# Swapping residues in a minibinder against SH3 domain-binding glutamic acid-rich-like protein

The target is SH3 domain-binding glutamic acid-rich-like protein.

Target sequence: MVIKVYIASSTGYIAIKKHQQAVVSFLEANRISFQEVDITMLEEQRQWMYRNIPKDKQPEKGNPPPPQIFNDDHYCGDYEDFFQSKEDNTVFAFLGLSERF

Starting binder sequence: MRRRRLRRKIRKLQRKIDKVDYRMDELLRYSAGGDPANRPPPNATIEEVLAAMLARNPDGDGEKLAAEFYRLFRYEVYLNRRYRYYRRLLRRQ

Computed backbone of the complex, before any changes:
């Protein structure tokens, strides 16, 4: 079980950078093991991400922006979903993590 | 490497990244001519952003803007690679 955060290391958009950092910082602070997958120059990784986001979560125009969060092949959500899970105190369920211990 | 040295390296890189982010944002705003509707959406690829900058700047400096933006884009990729490396080392401390 591996949490993967798809990120862009350069975007030109500060809001995306802040969203990515908020997710990564939360995972670090809670000592949750994760990998960052940088899609900036890797078309194949970017396309995999696009294909594996549920259709009902895809924007009507353009591409889904980073960050996008997966647990193995299971889609967890985007920044808005992550933020909402923090507001609802359901972050571990959002990530598909056991709340044991 | 000691945690204090790692934190110093990370802060230095963050300051550089912030300056690059600010400059790239300026270039996009300038290219849009002050009209947010002309700015590429946040989910645009780098290729789409560069194409938009070339297409939207009739004053003849679109090529210079796109070249500068792409240079900053690549520099930021480099800076972030180093930033993430030091962040990973700090997590292991």

Every structure and binding outcome here is a computed prediction, not a measurement.

## 1. Asp21 to Leu, Pro40 to Ile

The binder's Asp21, in helix 1, forms a salt bridge with target Lys17, while its loop residue Pro40 makes a backbone hydrogen bond to target Tyr13. Predicted affinity after these swaps stands below that of the parent sequence, the best design so far.

Ile40 keeps the backbone bond. Leu21 only rests against target Lys17, which also loses its bridge to binder Glu76, so lost charge pairing may be the cost.

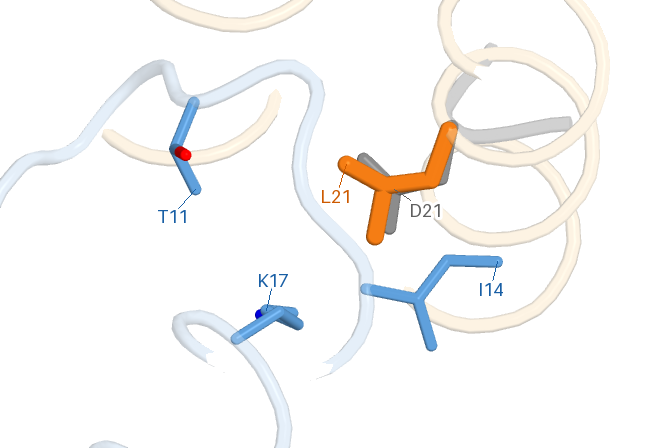
Asp21 to Leu, old side chain gray and new orange, with target Thr11, Ile14 and Lys17 in blue. In every panel, a dashed line is a polar contact in that particular model; only those that persist from model to model count as bonds in the text.

## 2. Pro42 to Leu, Asn80 to Gln

In the binder's loop, Pro42 lies against target Tyr13 and Ile16; in helix 3, Asn80 hydrogen-bonds to the backbone of target Ser9. The mutant is expected to roughly match the parent sequence in affinity and is not kept.

Leu42 covers the same residues, and Gln80 touches target Ser9 without the bond, which therefore seems dispensable here.

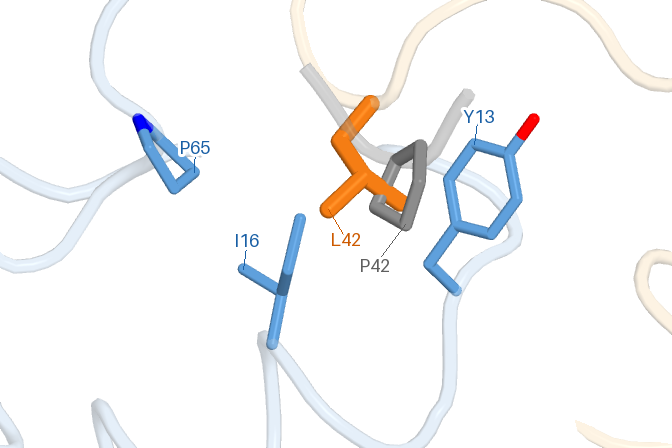
Pro42 to Leu, with target Tyr13, Ile16 and Pro65.

## 3. Pro41 to Leu, Asn43 to Asp

Binder Pro41 grazes target Tyr13. Its loop neighbor Asn43 contacts target Gly62, Asn63 and Pro65, bonding to the Asn63 backbone. The predicted verdict is an improved binder, and both swaps carry forward.

Leu41 reaches target Lys61, while Asp43 adds a hydrogen bond to target Asn63 and a backbone bond to target Arg46. Together they probably anchor the loop better.

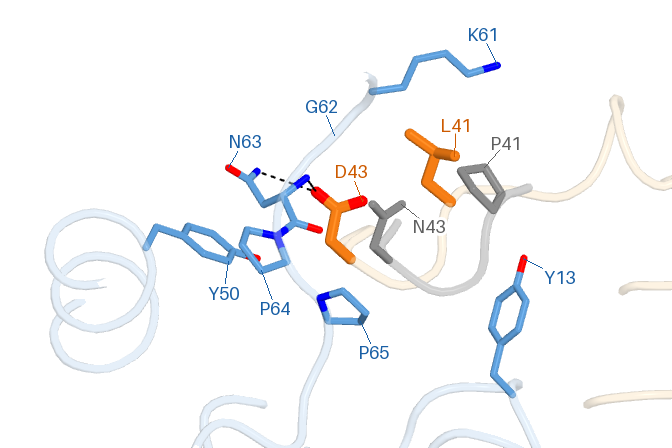
Pro41 to Leu and Asn43 to Asp, with target Tyr13, Tyr50 and Lys61 through Pro65.

## 4. Glu76 to Asp, Arg87 to Glu

On binder helix 3, Glu76 bonds to target Ser10 and pairs with target Lys17, while Arg87 pairs with target Glu28. The mutant's affinity is estimated to be far lower than the parent sequence's.

Asp76 preserves its contacts, but Glu87 puts negative charge beside target Glu28, making repulsion the likelier cause. Binder Arg84 also trades target Asp38 for Glu36 as its salt-bridge partner.

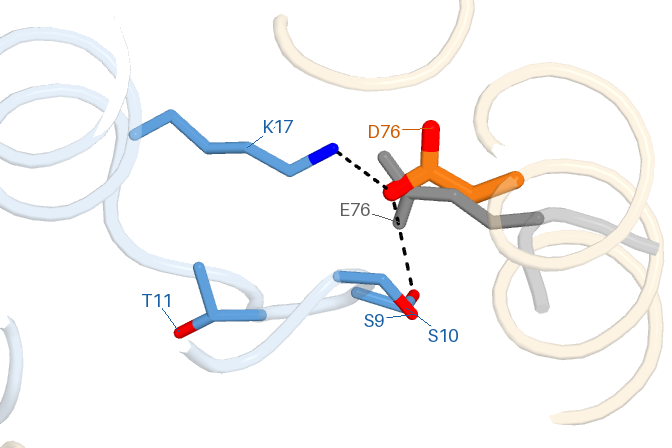
Glu76 to Asp, with target Ser9, Ser10, Thr11 and Lys17.

## 5. Arg39 to Tyr, Asn80 to Gln

The binder's loop residue Arg39 leans on target Tyr13 and bonds to the backbone of target Gly12; Asn80 bonds to that of target Ser9. This form is predicted to grip less tightly.

Both bonds disappear. Since Gln80 is tolerated in mutant 2, losing the long, hydrogen-donating arginine probably matters more.

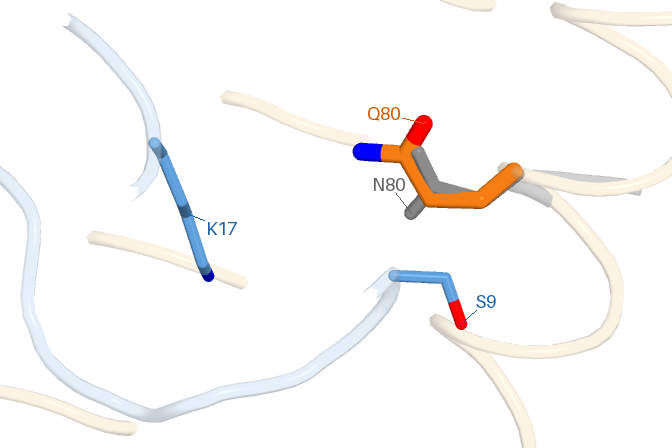
Asn80 to Gln, with target Ser9 and Lys17.

## 6. Asp21 to Ser, Pro42 to Lys

Binder Asp21 pairs with target Lys17, and binder Pro42 sits against target Tyr13. These swaps greatly weaken predicted binding.

The mutant cannot be placed reliably on the target, so contacts offer no explanation.

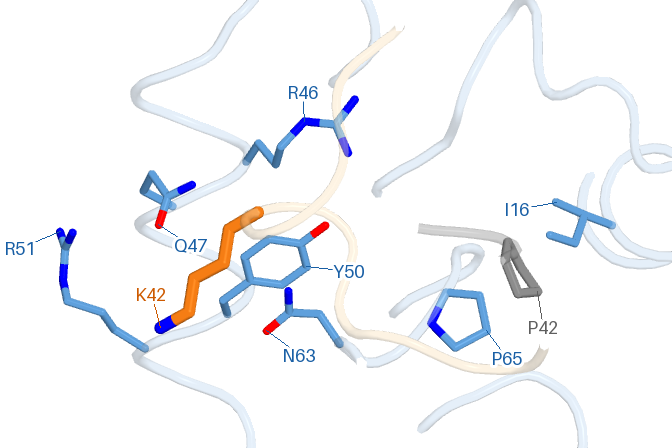
Pro42 to Lys, overlaid on the parent sequence's pose, with target residues including Arg46, Tyr50 and Arg51.

## 7. Met24 to Gln, Asp25 to Phe

On binder helix 1, Met24 brushes target Ser10 and Asp25 contacts target Ile14. Computed affinity falls far below that of the parent sequence.

No trustworthy arrangement of the complex emerges, and neither swap can be singled out.

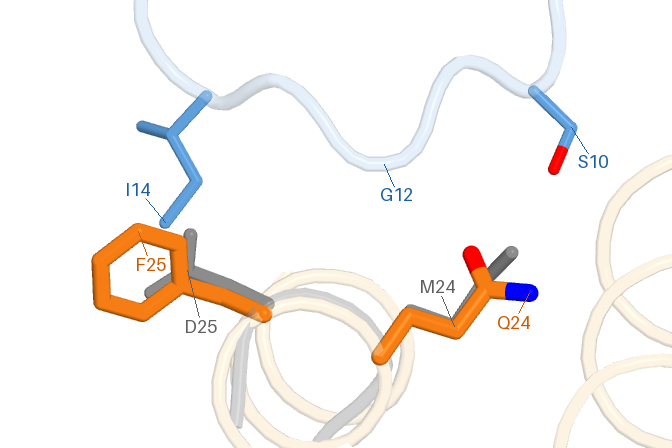
Met24 to Gln and Asp25 to Phe, overlaid on the parent sequence's pose, with target Ser10, Gly12 and Ile14.

## 8. Leu41 to Arg, Asp43 to Ile

In the binder's loop, Leu41 rests on target Lys61 and Asp43 hydrogen-bonds to target Asn63. The binder is expected to lose affinity.

Arg41 leaves target Lys61, perhaps repelled by its charge. Ile43 meets target Tyr50, Asn63 and Pro66, but nonpolar contact apparently cannot replace the hydrogen bonds.

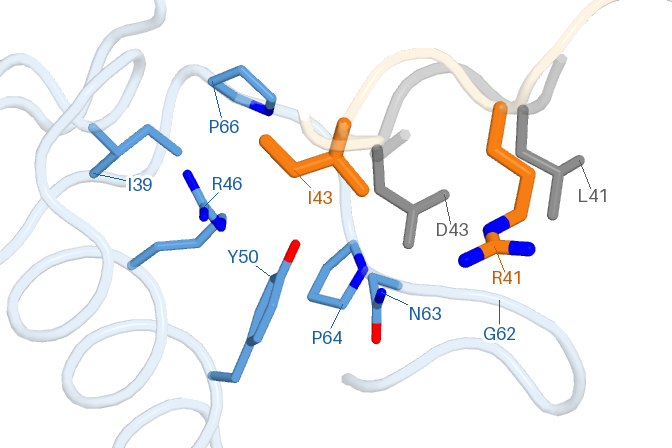
Leu41 to Arg and Asp43 to Ile, with target residues including Tyr50, Asn63 and Pro66.

## 9. Phe69 to Tyr

Phe69, on binder helix 3, has no consistent contact with the target. The computed verdict is an improvement, and this mutant becomes the parent sequence.

Tyr69 just reaches target Thr11 and Gly12. Its added hydroxyl may suit the exposed backbone there, though such light contact is thin evidence.

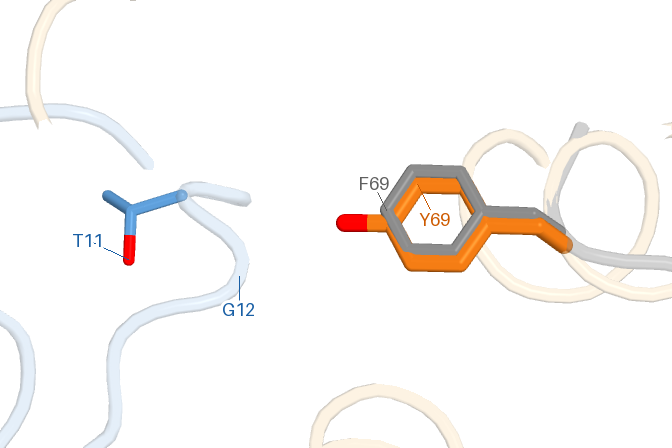
Phe69 to Tyr, with target Thr11 and Gly12.

## 10. Phe73 to Tyr

One helical turn along, binder Phe73 nestles against target Ser10, Thr40 and Met41. Estimated affinity is lower than the parent sequence's.

Tyr73 keeps these contacts and adds a bond to the backbone of target Thr40, so contacts alone do not explain the loss. Stripping water from the hydroxyl may cost more than the bond returns.

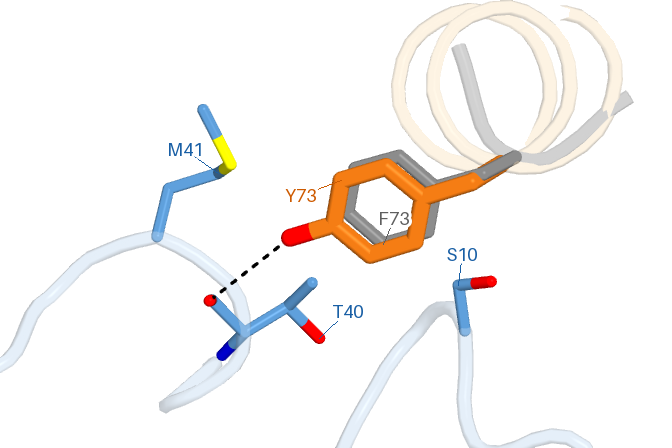
Phe73 to Tyr, with target Ser10, Thr40 and Met41.

## 11. Asp25 to Ser, Arg74 to Phe

Binder Asp25 touches target Ile14, while Arg74, on helix 3, has no lasting target partner. This form is modelled as gripping more tightly, and both swaps join the parent sequence.

Ser25 stays on target Ile14, and Phe74 takes over target Met41 from binder Phe73. Helix 1 also gains contact with target Thr11 through Tyr13. An aromatic ring suits methionine's nonpolar side chain, but either swap could be responsible.

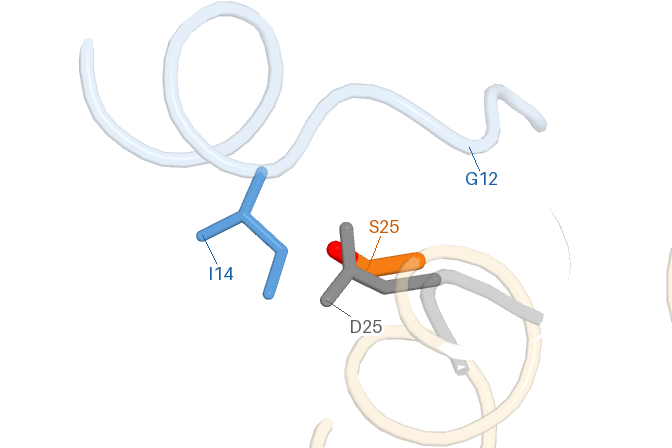
Asp25 to Ser, with target Gly12 and Ile14.

## 12. Asp43 to Asn

Binder Asp43 bonds to both the backbone and side chain of target Asn63. Restoring asparagine weakens predicted binding.

Asn43 touches target Asn63 and Pro65 without either bond. This single swap suggests that the site prefers a carboxylate, whose oxygens both accept hydrogen bonds.

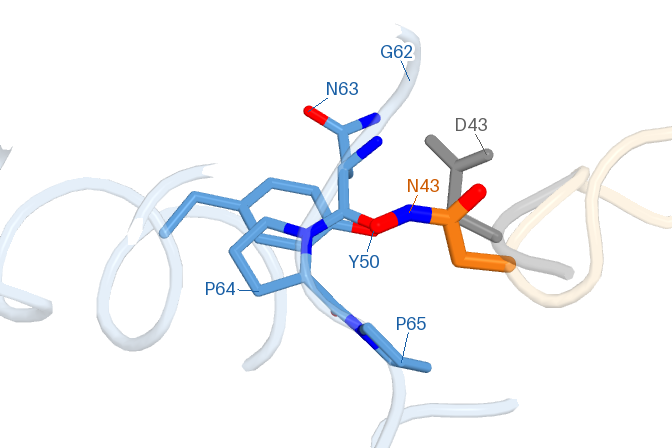
Asp43 to Asn, with target Tyr50 and Gly62 through Pro65.

## 13. Leu41 to Ile

Binder Leu41 lies along target Lys61. Predicted affinity after the swap stands below that of the parent sequence.

Ile41 only skims target Tyr13 and Gly62, and binder Asp43 loses contact with that glycine. Branching close to the backbone may fit this loop poorly.

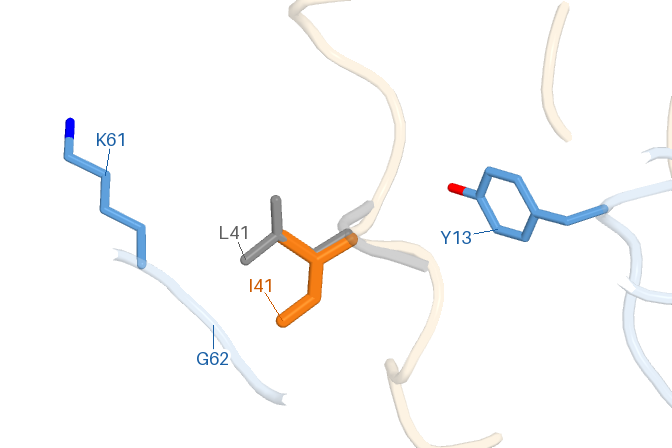
Leu41 to Ile, with target Tyr13, Lys61 and Gly62.

## 14. Asp21 to Leu, Leu28 to Ile

On binder helix 1, Asp21 touches target Lys17, and Leu28 covers target Gly12 and Tyr13. The binder is expected to show a large loss in affinity.

Leu21 gains target Ile14, Ile28 loses target Gly12, and the whole binder shifts, costing Asp43 its bond to the backbone of target Asn63. Reshaping this helix face may unseat the loop too.

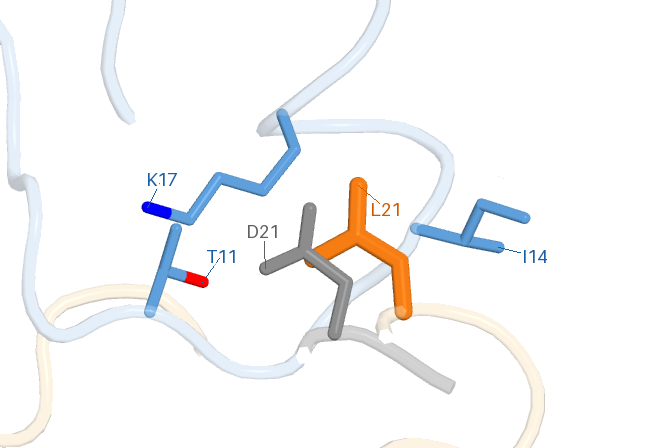
Asp21 to Leu, with target Thr11, Ile14 and Lys17.

## 15. Glu76 to Asn

Binder Glu76 hydrogen-bonds to target Ser10 and Thr11 and pairs with target Lys17. The prediction is a roughly equivalent binder, and the parent sequence stays.

Asn76 merely touches target Ser10. The lost polar interactions may contribute little once competition with water is counted.

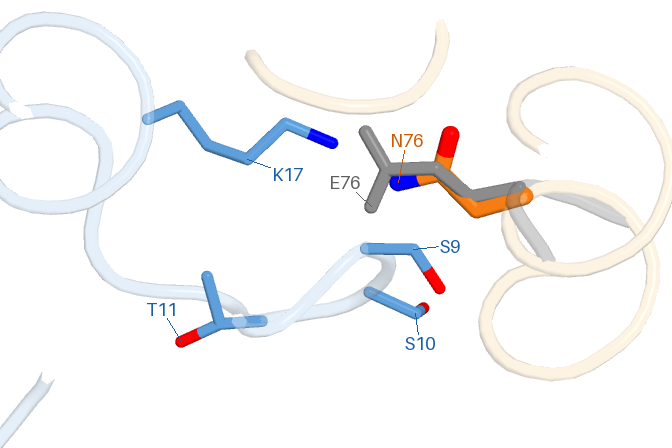
Glu76 to Asn, with target Ser9, Ser10, Thr11 and Lys17.

## 16. Met24 to Thr, Leu41 to Phe

Binder Met24 now lies over target Thr11 and Gly12, and binder Leu41 against target Lys61. Affinity is estimated to be far lower than the parent sequence's.

Phe41 keeps its partner, but the shorter Thr24 scarcely reaches target Gly12, and binder Tyr69 loses its contact and hydrogen bond there. Uncovering this glycine is a plausible cause.

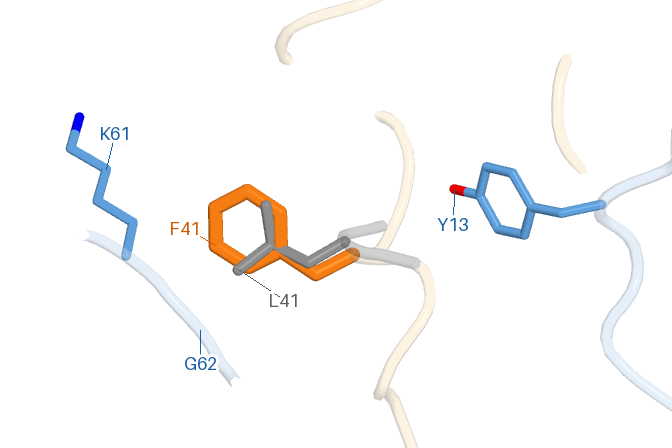
Leu41 to Phe, with target Tyr13, Lys61 and Gly62.

## 17. Asp21 to Ser, Leu41 to Pro

Binder Asp21 and Leu41 touch target Lys17 and Lys61, respectively. This form is predicted to grip about as tightly as the parent sequence, which is retained.

Both lysine contacts fade, so neither appears essential, unless one swap offsets the other. Tolerance of Ser21 also casts suspicion on Lys42 in mutant 6.

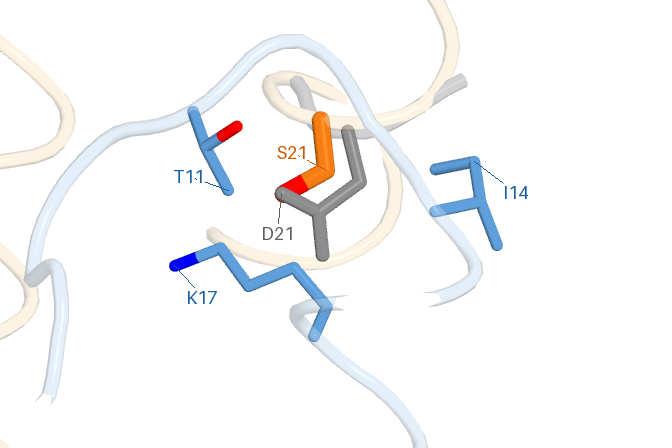
Asp21 to Ser, with target Thr11, Ile14 and Lys17.

## 18. Asp21 to Gln, Leu72 to Thr

Binder Asp21 contacts target Lys17, while Leu72, on helix 3, grazes target Ser10. The swaps weaken modelled binding.

The new glutamine keeps the lysine contact, but Thr72 loses touch, as do binder Pro42 with target Tyr13 and binder Tyr69 with target Gly12 in terms of packing. Threonine, a poorer helix former, may unsettle the region.

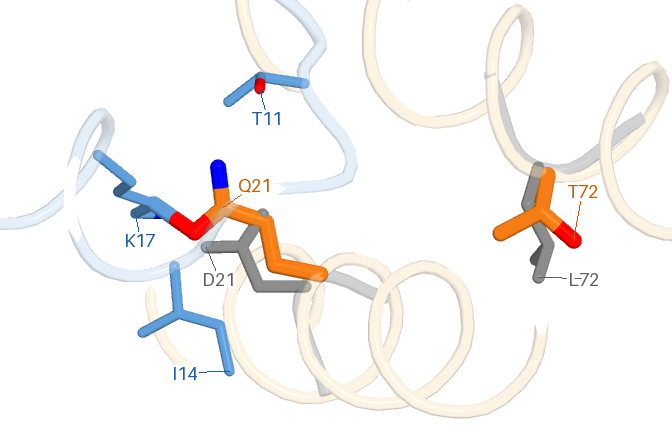
Asp21 to Gln and Leu72 to Thr, with target Thr11, Ile14 and Lys17.

## 19. Phe74 to Trp, Tyr83 to Gly

On binder helix 3, Phe74 rests on target Met41 and Tyr83 brushes target Gln21. Predicted affinity stands far below that of the parent sequence.

Trp74 leaves the methionine and only skims target Thr11, while Gly83 makes no lasting contact. An oversized ring, a helix loosened by glycine, or both could be responsible.

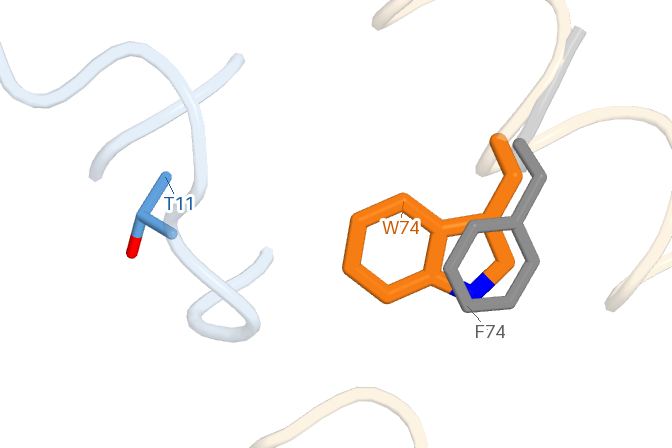
Phe74 to Trp, with the parent binder overlaid on the new pose, beside target Thr11.

## What this target wants from a binder

The best design is mutant 11, predicted to bind far better than the start. It carries Asp25 to Ser, Pro41 to Leu, Asn43 to Asp, Phe69 to Tyr and Arg74 to Phe.

Final binder sequence: MRRRRLRRKIRKLQRKIDKVDYRMSELLRYSAGGDPANRPLPDATIEEVLAAMLARNPDGDGEKLAAEYYRLFFYEVYLNRRYRYYRRLLRRQ

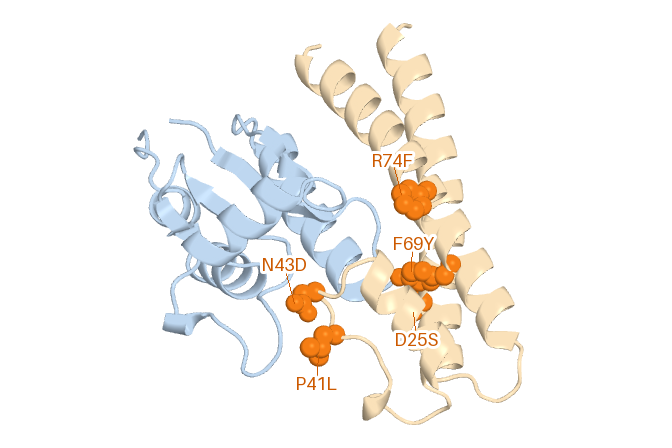
The final complex, target pale blue and binder pale orange, with side chains changed from the start as orange spheres.

The predictions favor covering target Thr11 through Tyr13 with the binder's nonpolar Met24 and Leu28, alongside Tyr69, which bonds to the backbone of target Gly12 in the final model. In the binder's loop, they favor Asp43 facing target Asn63, probably Arg39, and leucine over isoleucine at position 41, although proline is tolerated there together with Ser21.

Along binder helix 3, they favor Phe73 and Phe74 against target Thr40 and Met41, then positive Arg84, Arg87 and Arg91 facing target Asp38 and Glu28. The polar bonds of binder Glu76 and Asn80 seem more negotiable.

Single swaps argue against Ile41, Asn43 and Tyr73 in the binder. Paired swaps warn, less certainly, against Leu21, Gln24 or Thr24, Lys42, negative charge at position 87, and Trp74 with Gly83.